Mutating a nanobody against a carboxymuconolactone decarboxylase-like protein

The target was a carboxymuconolactone decarboxylase-like domain-containing protein from Euryarchaeota.

Target sequence: MIMDKAKDKKLDNLEKQIGKVPKFFKELTVNDPEMFDLVMKFEEHIWDDGAVSKKTKKLIAIAIAAALRDQHAVRAQLAGAANLGVTKAEVEEALRVTFLLSGMPAYVYGKAQLDEVMK

Starting nanobody, numbered sequentially along the chain: QVQLVESGGGLVQAGGSLRLSCAASGFTFSTFLMAWFRRAPGKEREFVAAIFVVSPTTFYTDSVKGRFTISRDHAKNTVSLQMNSLRPEDTAVYYCAALERKGISLGFKIYWGQGTRVTVSA

A model of the two together, with the target as the first chain:
Amino acid sequence: MIMDKAKDKKLDNLEKQIGKVPKFFKELTVNDPEMFDLVMKFEEHIWDDGAVSKKTKKLIAIAIAAALRDQHAVRAQLAGAANLGVTKAEVEEALRVTFLLSGMPAYVYGKAQLDEVMK
Amino acid sequence: QVQLVESGGGLVQAGGSLRLSCAASGFTFSTFLMAWFRRAPGKEREFVAAIFVVSPTTFYTDSVKGRFTISRDHAKNTVSLQMNSLRPEDTAVYYCAALERKGISLGFKIYWGQGTRVTVSA
């Protein structure tokens, strides 16, 4: 089955929002395109501008991922945030909230990833 | 593990109604979407309707819009499909599906029910 150009564009937009798109998503466009469309509609519903902006949603995601100490999630959210123009200073402020609520280890974990991704 | 059990299928005359139900056991807080699919004899599985768990957002395939209504009961962790104005072409095995987020990564798992048969006679 030839992949639809509209689905390619949706994958590109998702990559801008979250950084690296897992291979499973790419394979879904071929193997189960109706399920892919549903998942993309859900992703758009969550990440798009609403009462809270896309950039602020990424800051929230970074803080949560750091608090849970998931290195891959922190890096993915940082890449997506950088693509949206979120600044290092904005991320540092979000990570200070992580420090207050989750302690120094969570902060250091997120900060180490930040310094690697946003030099 | 989420397990899905469909019920409410049966034989009905064209123009009639049926209500399908999908009960989830082993519920997790990471389920984010529930859906109905169907497989008609000799055809591929096709999407029918979906509902998001965290919002009242619903989606329908064009051929069922205005006739079918998907809904969920948060307290019972069930999803229902009210099927009105049934046509012979709605004859199929109807499957419930649930999508579960795996951790905070973008991975997810799809759970399928065993299906419930709907037959619409002319």

All complexes described here were modeled, so the contacts and binding outcomes are predictions rather than measurements.

The first variant changed L to K at position 33, in the binder's CDR1, and was expected to hurt binding severely. L33 had rested against target L38, whereas the lysine variant could not be placed reliably on the target. A charged amine was probably costly to bury against this nonpolar side chain. The starting design remained the current lead.

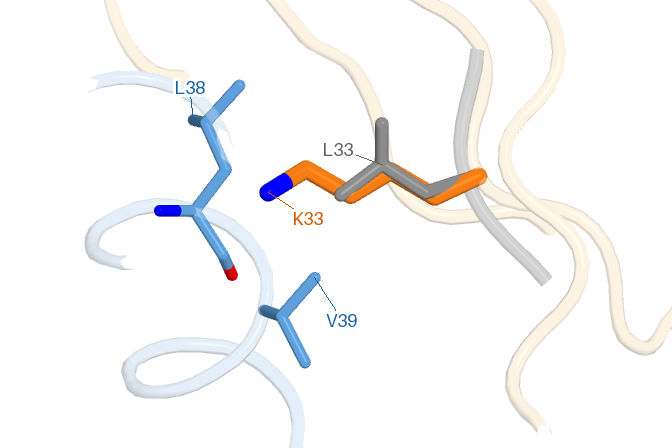
L to K at position 33, overlaid on the earlier pose, with the old side chain gray, the new one orange and target L38 and V39 blue. The close-ups each come from a single predicted structure, whose polar contacts are dashed; the discussion ignores those that don't recur across predictions.

The next variant combined T to Q at position 57 in CDR2 with L to K at position 99 and F to L at position 108 in CDR3. Together they were expected to hurt badly. T57 had only grazed target H45, but L99 had packed against target M35, and F108 against target F24, F25, L28 and V39. No dependable binding mode emerged. Adding a charge and removing a ring at this hydrophobic surface were both plausible causes, though their effects could not be separated.

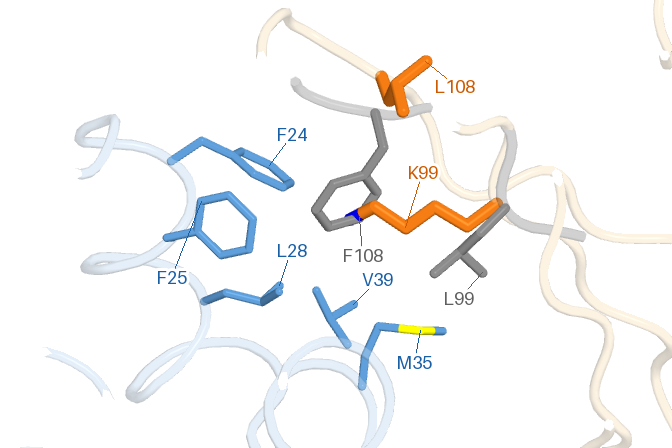
F to L at position 108 and L to K at position 99, overlaid on the earlier pose near target F24, F25, L28, M35 and V39.

Changing F to V at position 52, in CDR2, was expected to help. Valine kept the contacts with target F42 and H45, while binder L33 and F59 each gained contact with F42. The smaller hydrophobic side chain may have let its neighbors close around that target ring. This variant became the current lead.

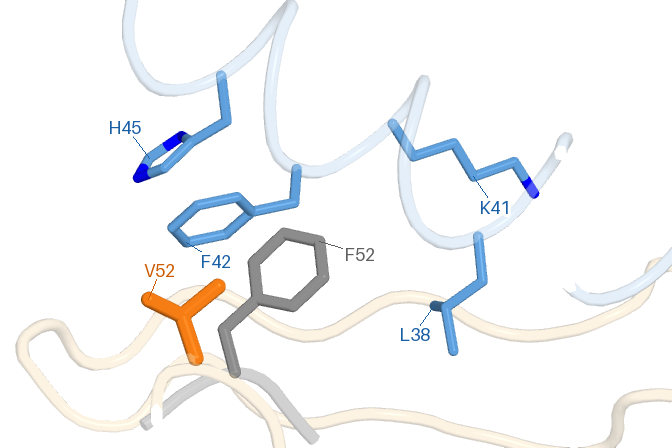
F to V at position 52, with target L38, K41, F42 and H45.

In CDR1, F to K at position 32 was expected to hurt greatly. F32 had lain against target F42, and with lysine the binder's placement became uncertain. A flexible, charged chain was presumably a poor substitute for the packing of one aromatic ring on another.

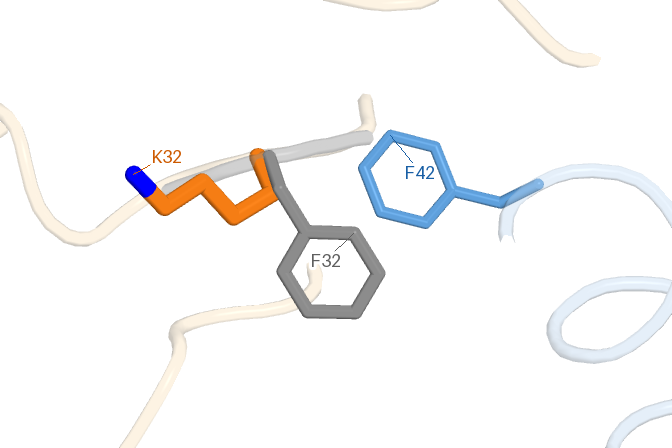
F to K at position 32, overlaid on the earlier pose beside target F42.

A to V at position 35, also in CDR1, was likewise expected to hurt severely. The alanine had made only marginal contact with target L38, and the valine variant gave no trustworthy complex. The contacts did not explain so large an effect, although a branched side chain might have crowded the interface or the nanobody's own fold.

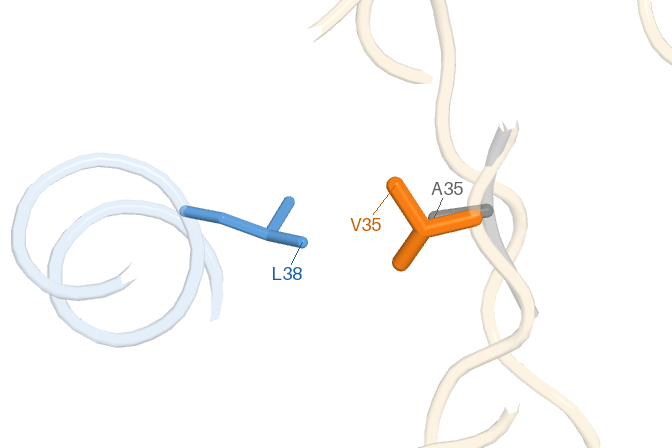
A to V at position 35, overlaid on the earlier pose beside target L38.

The mutation F to D at position 32 was expected to hurt. Aspartate still touched target F42, but elsewhere binder F59 lost contact with target F42, binder L106 with target E43, and binder F108 with target M35. A short carboxylate in place of the ring seemed to loosen packing well beyond its own site. The current lead kept F32.

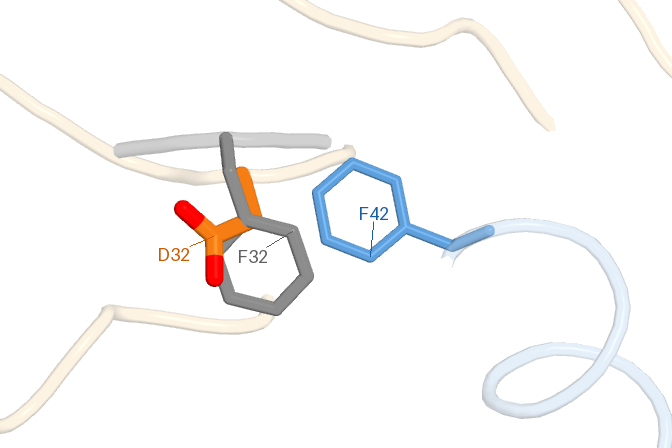
F to D at position 32, with target F42.

In CDR3, I to L at position 104 was expected to help. Both side chains packed against target A65, L68, D70 and A73, so the contacts alone did not account for the gain. Leucine branches farther from the backbone than isoleucine and may have fitted this patch more comfortably. L104 joined V52 in the current lead.

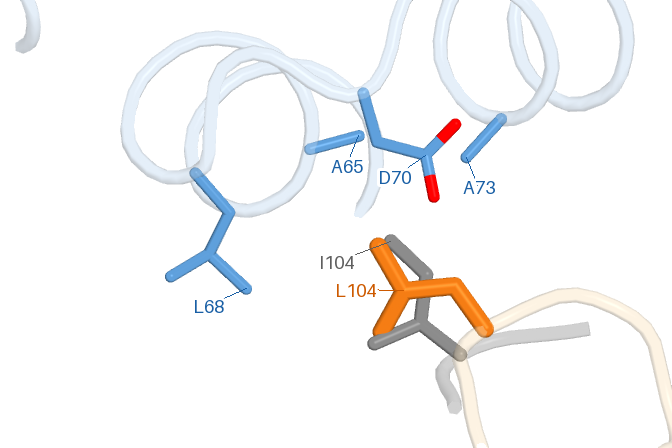
I to L at position 104, with target A65, L68, D70 and A73.

A variant with F to W at position 108 was expected to hurt binding. In the current lead, F108 contacted target F25, L28, M35 and V39. Tryptophan kept F25 and V39, reached target F24 and F42, and hydrogen bonded to target E43, but gave up L28 and M35. Binder L106 also lost E43, while binder F37 and I110 gained target E34 and F24, respectively. The new contacts apparently did not repay moving the ring away from L28 and M35, and F108 stayed.

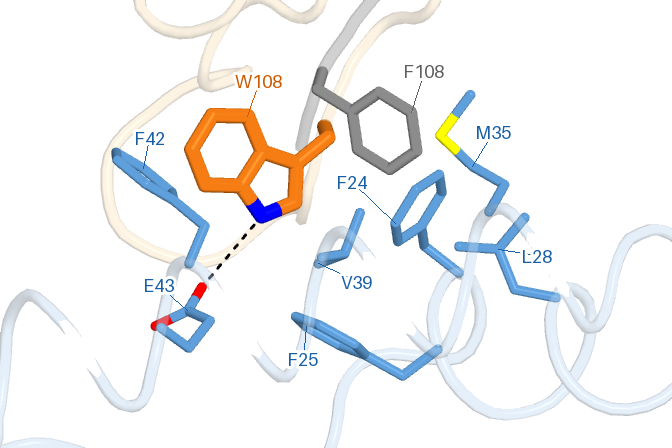
F to W at position 108, with target F24, F25, L28, M35, V39, F42 and E43.

Three CDR3 mutations came together next: S to W at position 105, L to V at position 106 and I to V at position 110. The combination was expected to help. Where S105 had merely brushed target P22 and F24, W105 packed against target F25, V39, F42 and E43 and hydrogen bonded to E43. Position 106 receded, trading its packing on target I18, F25 and E43 for glancing contact with P22, F24 and F25. V110 kept the contact with target M35, binder F108 gained target F24, and binder R101 lost its salt bridge to E43.

The indole of tryptophan offers a broad nonpolar face and an NH donor, a plausible match for a hydrophobic patch bordered by glutamate. This variant did not isolate its contribution, however, and all three mutations passed into the current lead.

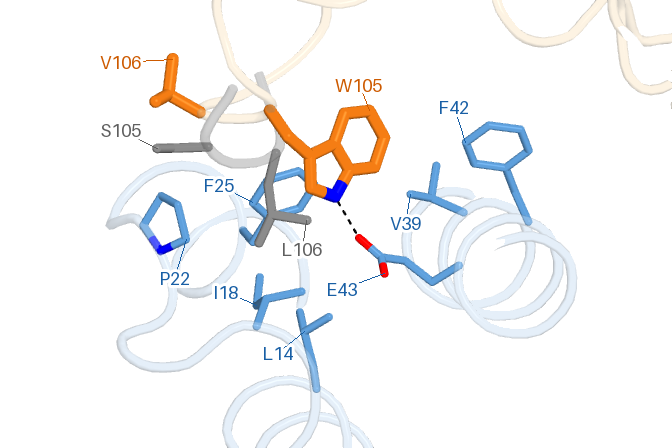
L to V at position 106 and S to W at position 105, with target residues including I18, P22, F25, V39, F42 and E43.

On its own, W to Y at position 105 was expected to hurt greatly. Tyrosine retained neither the packing on target F25, V39, F42 and E43 nor the hydrogen bond, and only skimmed target P22, A73 and A76. Since tyrosine is also aromatic and can donate a hydrogen bond, the site appeared to depend on the size and geometry of the indole.

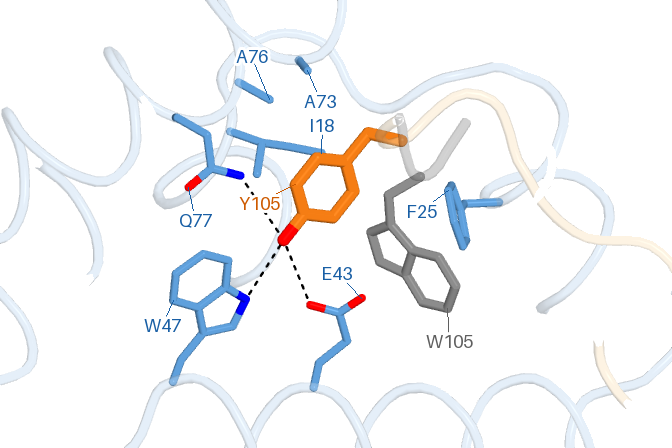
W to Y at position 105, with target residues including F25, E43, A73 and A76.

Combining F to D at position 32, F to Y at position 59 in CDR2 and F to Y at position 108 was expected to hurt severely. D32 still met target F42, while Y59 held target K41 but lost F42. Y108, like tryptophan before it, left target L28 and M35 for F42 and a hydrogen bond to E43. Binder W105 lost target F25 and V39, and binder T57 lost a hydrogen bond to target H45. Gains elsewhere, including the restored salt bridge from binder R101, seemed unable to offset the disturbed packing, though no single mutation could be blamed.

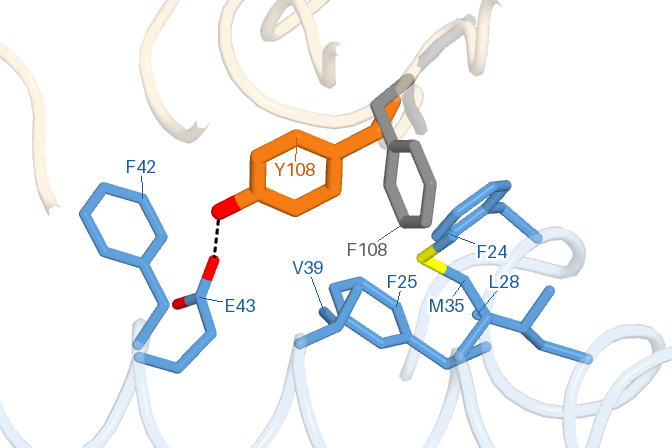
F to Y at position 108, with target F24, F25, L28, M35, V39, F42 and E43.

The single mutation F to Y at position 32 was expected to hurt. The ring stayed against target F42, but binder W105 shifted from target F25, V39 and F42 toward P22 and H72. The added hydroxyl may have disturbed the arrangement that let both binder rings share F42. As with lysine and aspartate, a more polar residue here fared worse than phenylalanine.

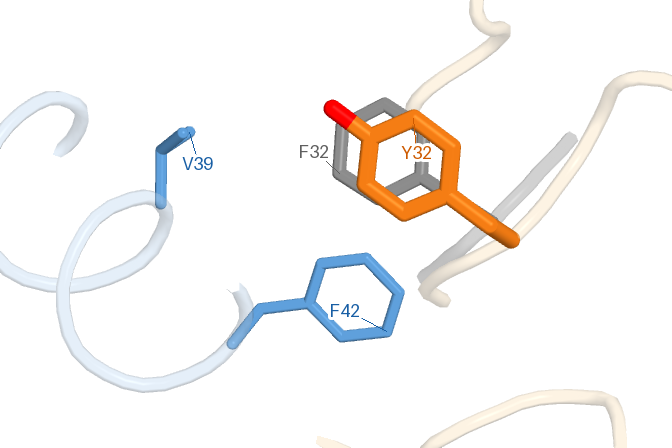
F to Y at position 32, with target V39 and F42.

Another variant carried L to I at position 104, W to S at position 105 and V to S at position 106, a set expected to hurt. I104 kept target A65, D70 and A73 but lost L68. S105 hydrogen bonded to target D70 in place of the tryptophan's broad packing, and S106 made no lasting contact where valine had touched lightly. Loss of nonpolar surface across the loop was a likely cause.

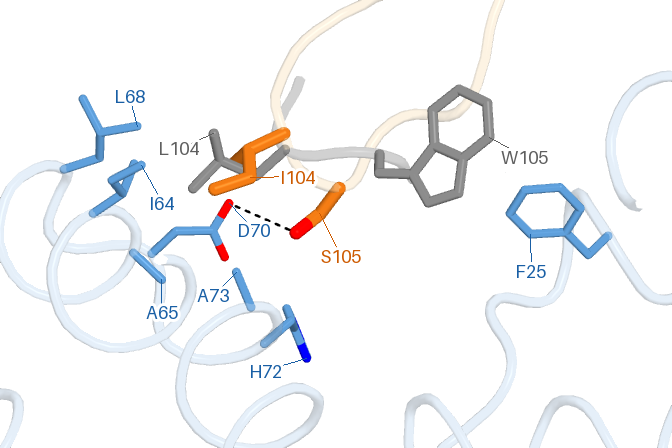
L to I at position 104 and W to S at position 105, with target residues including F25, A65, L68, D70 and A73.

Together, F to L at position 32, A to W at position 50 in CDR2 and V to F at position 106 were expected to hurt badly. F32 had contacted target F42, A50 had sat against target L38, and V106 had grazed target P22, F24 and F25. The variant found no convincing position on the target. Crowding by either new ring, or loss of the ring at position 32, could have been responsible.

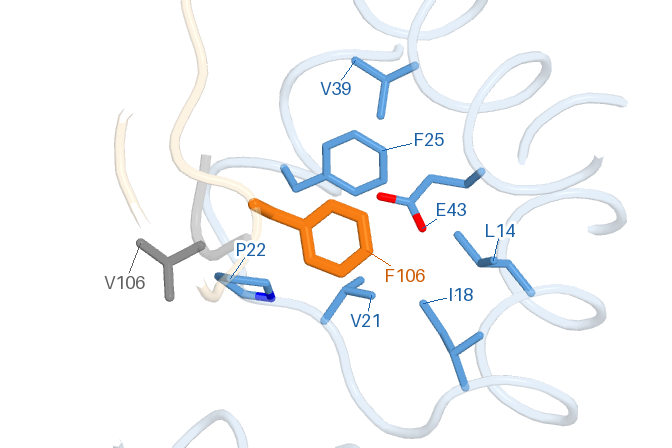
V to F at position 106, with target residues including I18, P22, F25, V39 and E43.

A variant joining V to K at position 52, L to V at position 99 and G to L at position 107 in CDR3 was expected to hurt greatly. V52 had packed on target F42 and H45 and L99 on target M35, while G107 had lain at the edge of target F24 and F25. The new complex was too uncertain to assign contacts. A buried charge, a shorter reach toward M35 and the loss of glycine's backbone freedom were all possible causes.

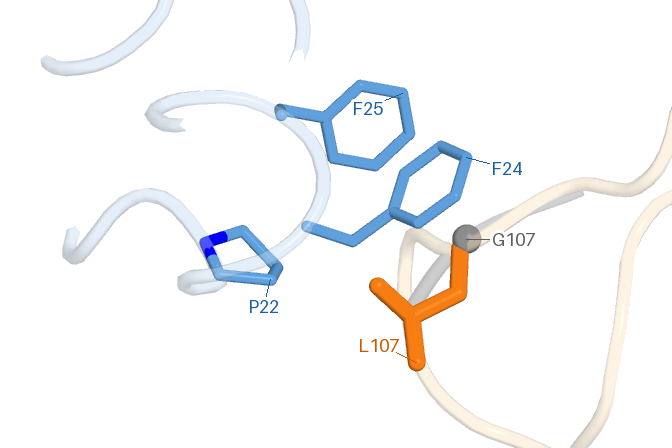
G to L at position 107, overlaid on the earlier pose near target P22, F24 and F25.

The best design of the series therefore carried F to V at position 52, I to L at position 104, S to W at position 105, L to V at position 106 and I to V at position 110. Relative to the start, these mutations were expected to help greatly, and the interface was modeled with confidence.

Its sequence was: QVQLVESGGGLVQAGGSLRLSCAASGFTFSTFLMAWFRRAPGKEREFVAAIVVVSPTTFYTDSVKGRFTISRDHAKNTVSLQMNSLRPEDTAVYYCAALERKGLWVGFKVYWGQGTRVTVSA

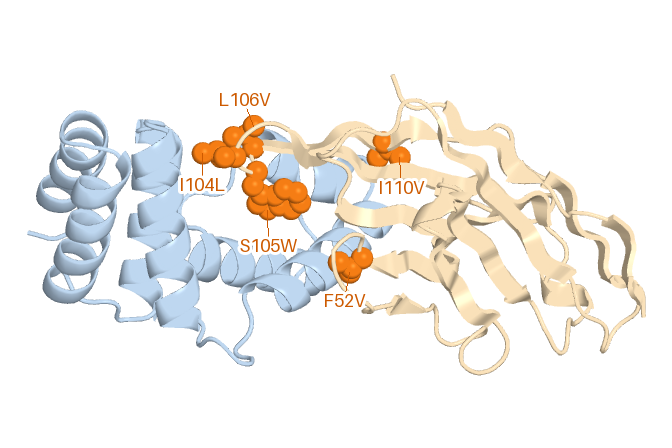
The whole final complex, with the target pale blue, the binder pale orange and the side chains that differ from the start as orange spheres.

Overall, the predictions favored a closely fitted hydrophobic surface laid across the target's helices. In CDR3, this meant leucine at position 104 against target A65, L68, D70 and A73, and tryptophan at 105 across target F25, V39 and F42 with a hydrogen bond to E43. Phenylalanine at 108 reached target L28 and M35, and binder L99 and V110, with framework F37 and W112, also covered M35.

Around target L38 and F42, the favored binder had phenylalanine at 32, leucine at 33 and a compact valine at 52, with A50 and F59 retained. Polar support came from binder S55 and T57 to target H45, and from a backbone hydrogen bond between binder F47 and target E34.

The predictions argued against lysine at binder position 33, charged or hydroxyl-bearing residues at 32, valine at 35, tyrosine at 105 and tryptophan at 108. Lysine at 52 or 99, tyrosine at 108 and added bulk at 50, 106 or 107 were also suspect, but appeared only in combinations. Variants that gained a hydrogen bond while giving up the lead's hydrophobic packing at 105 or 108 were consistently expected to bind less well.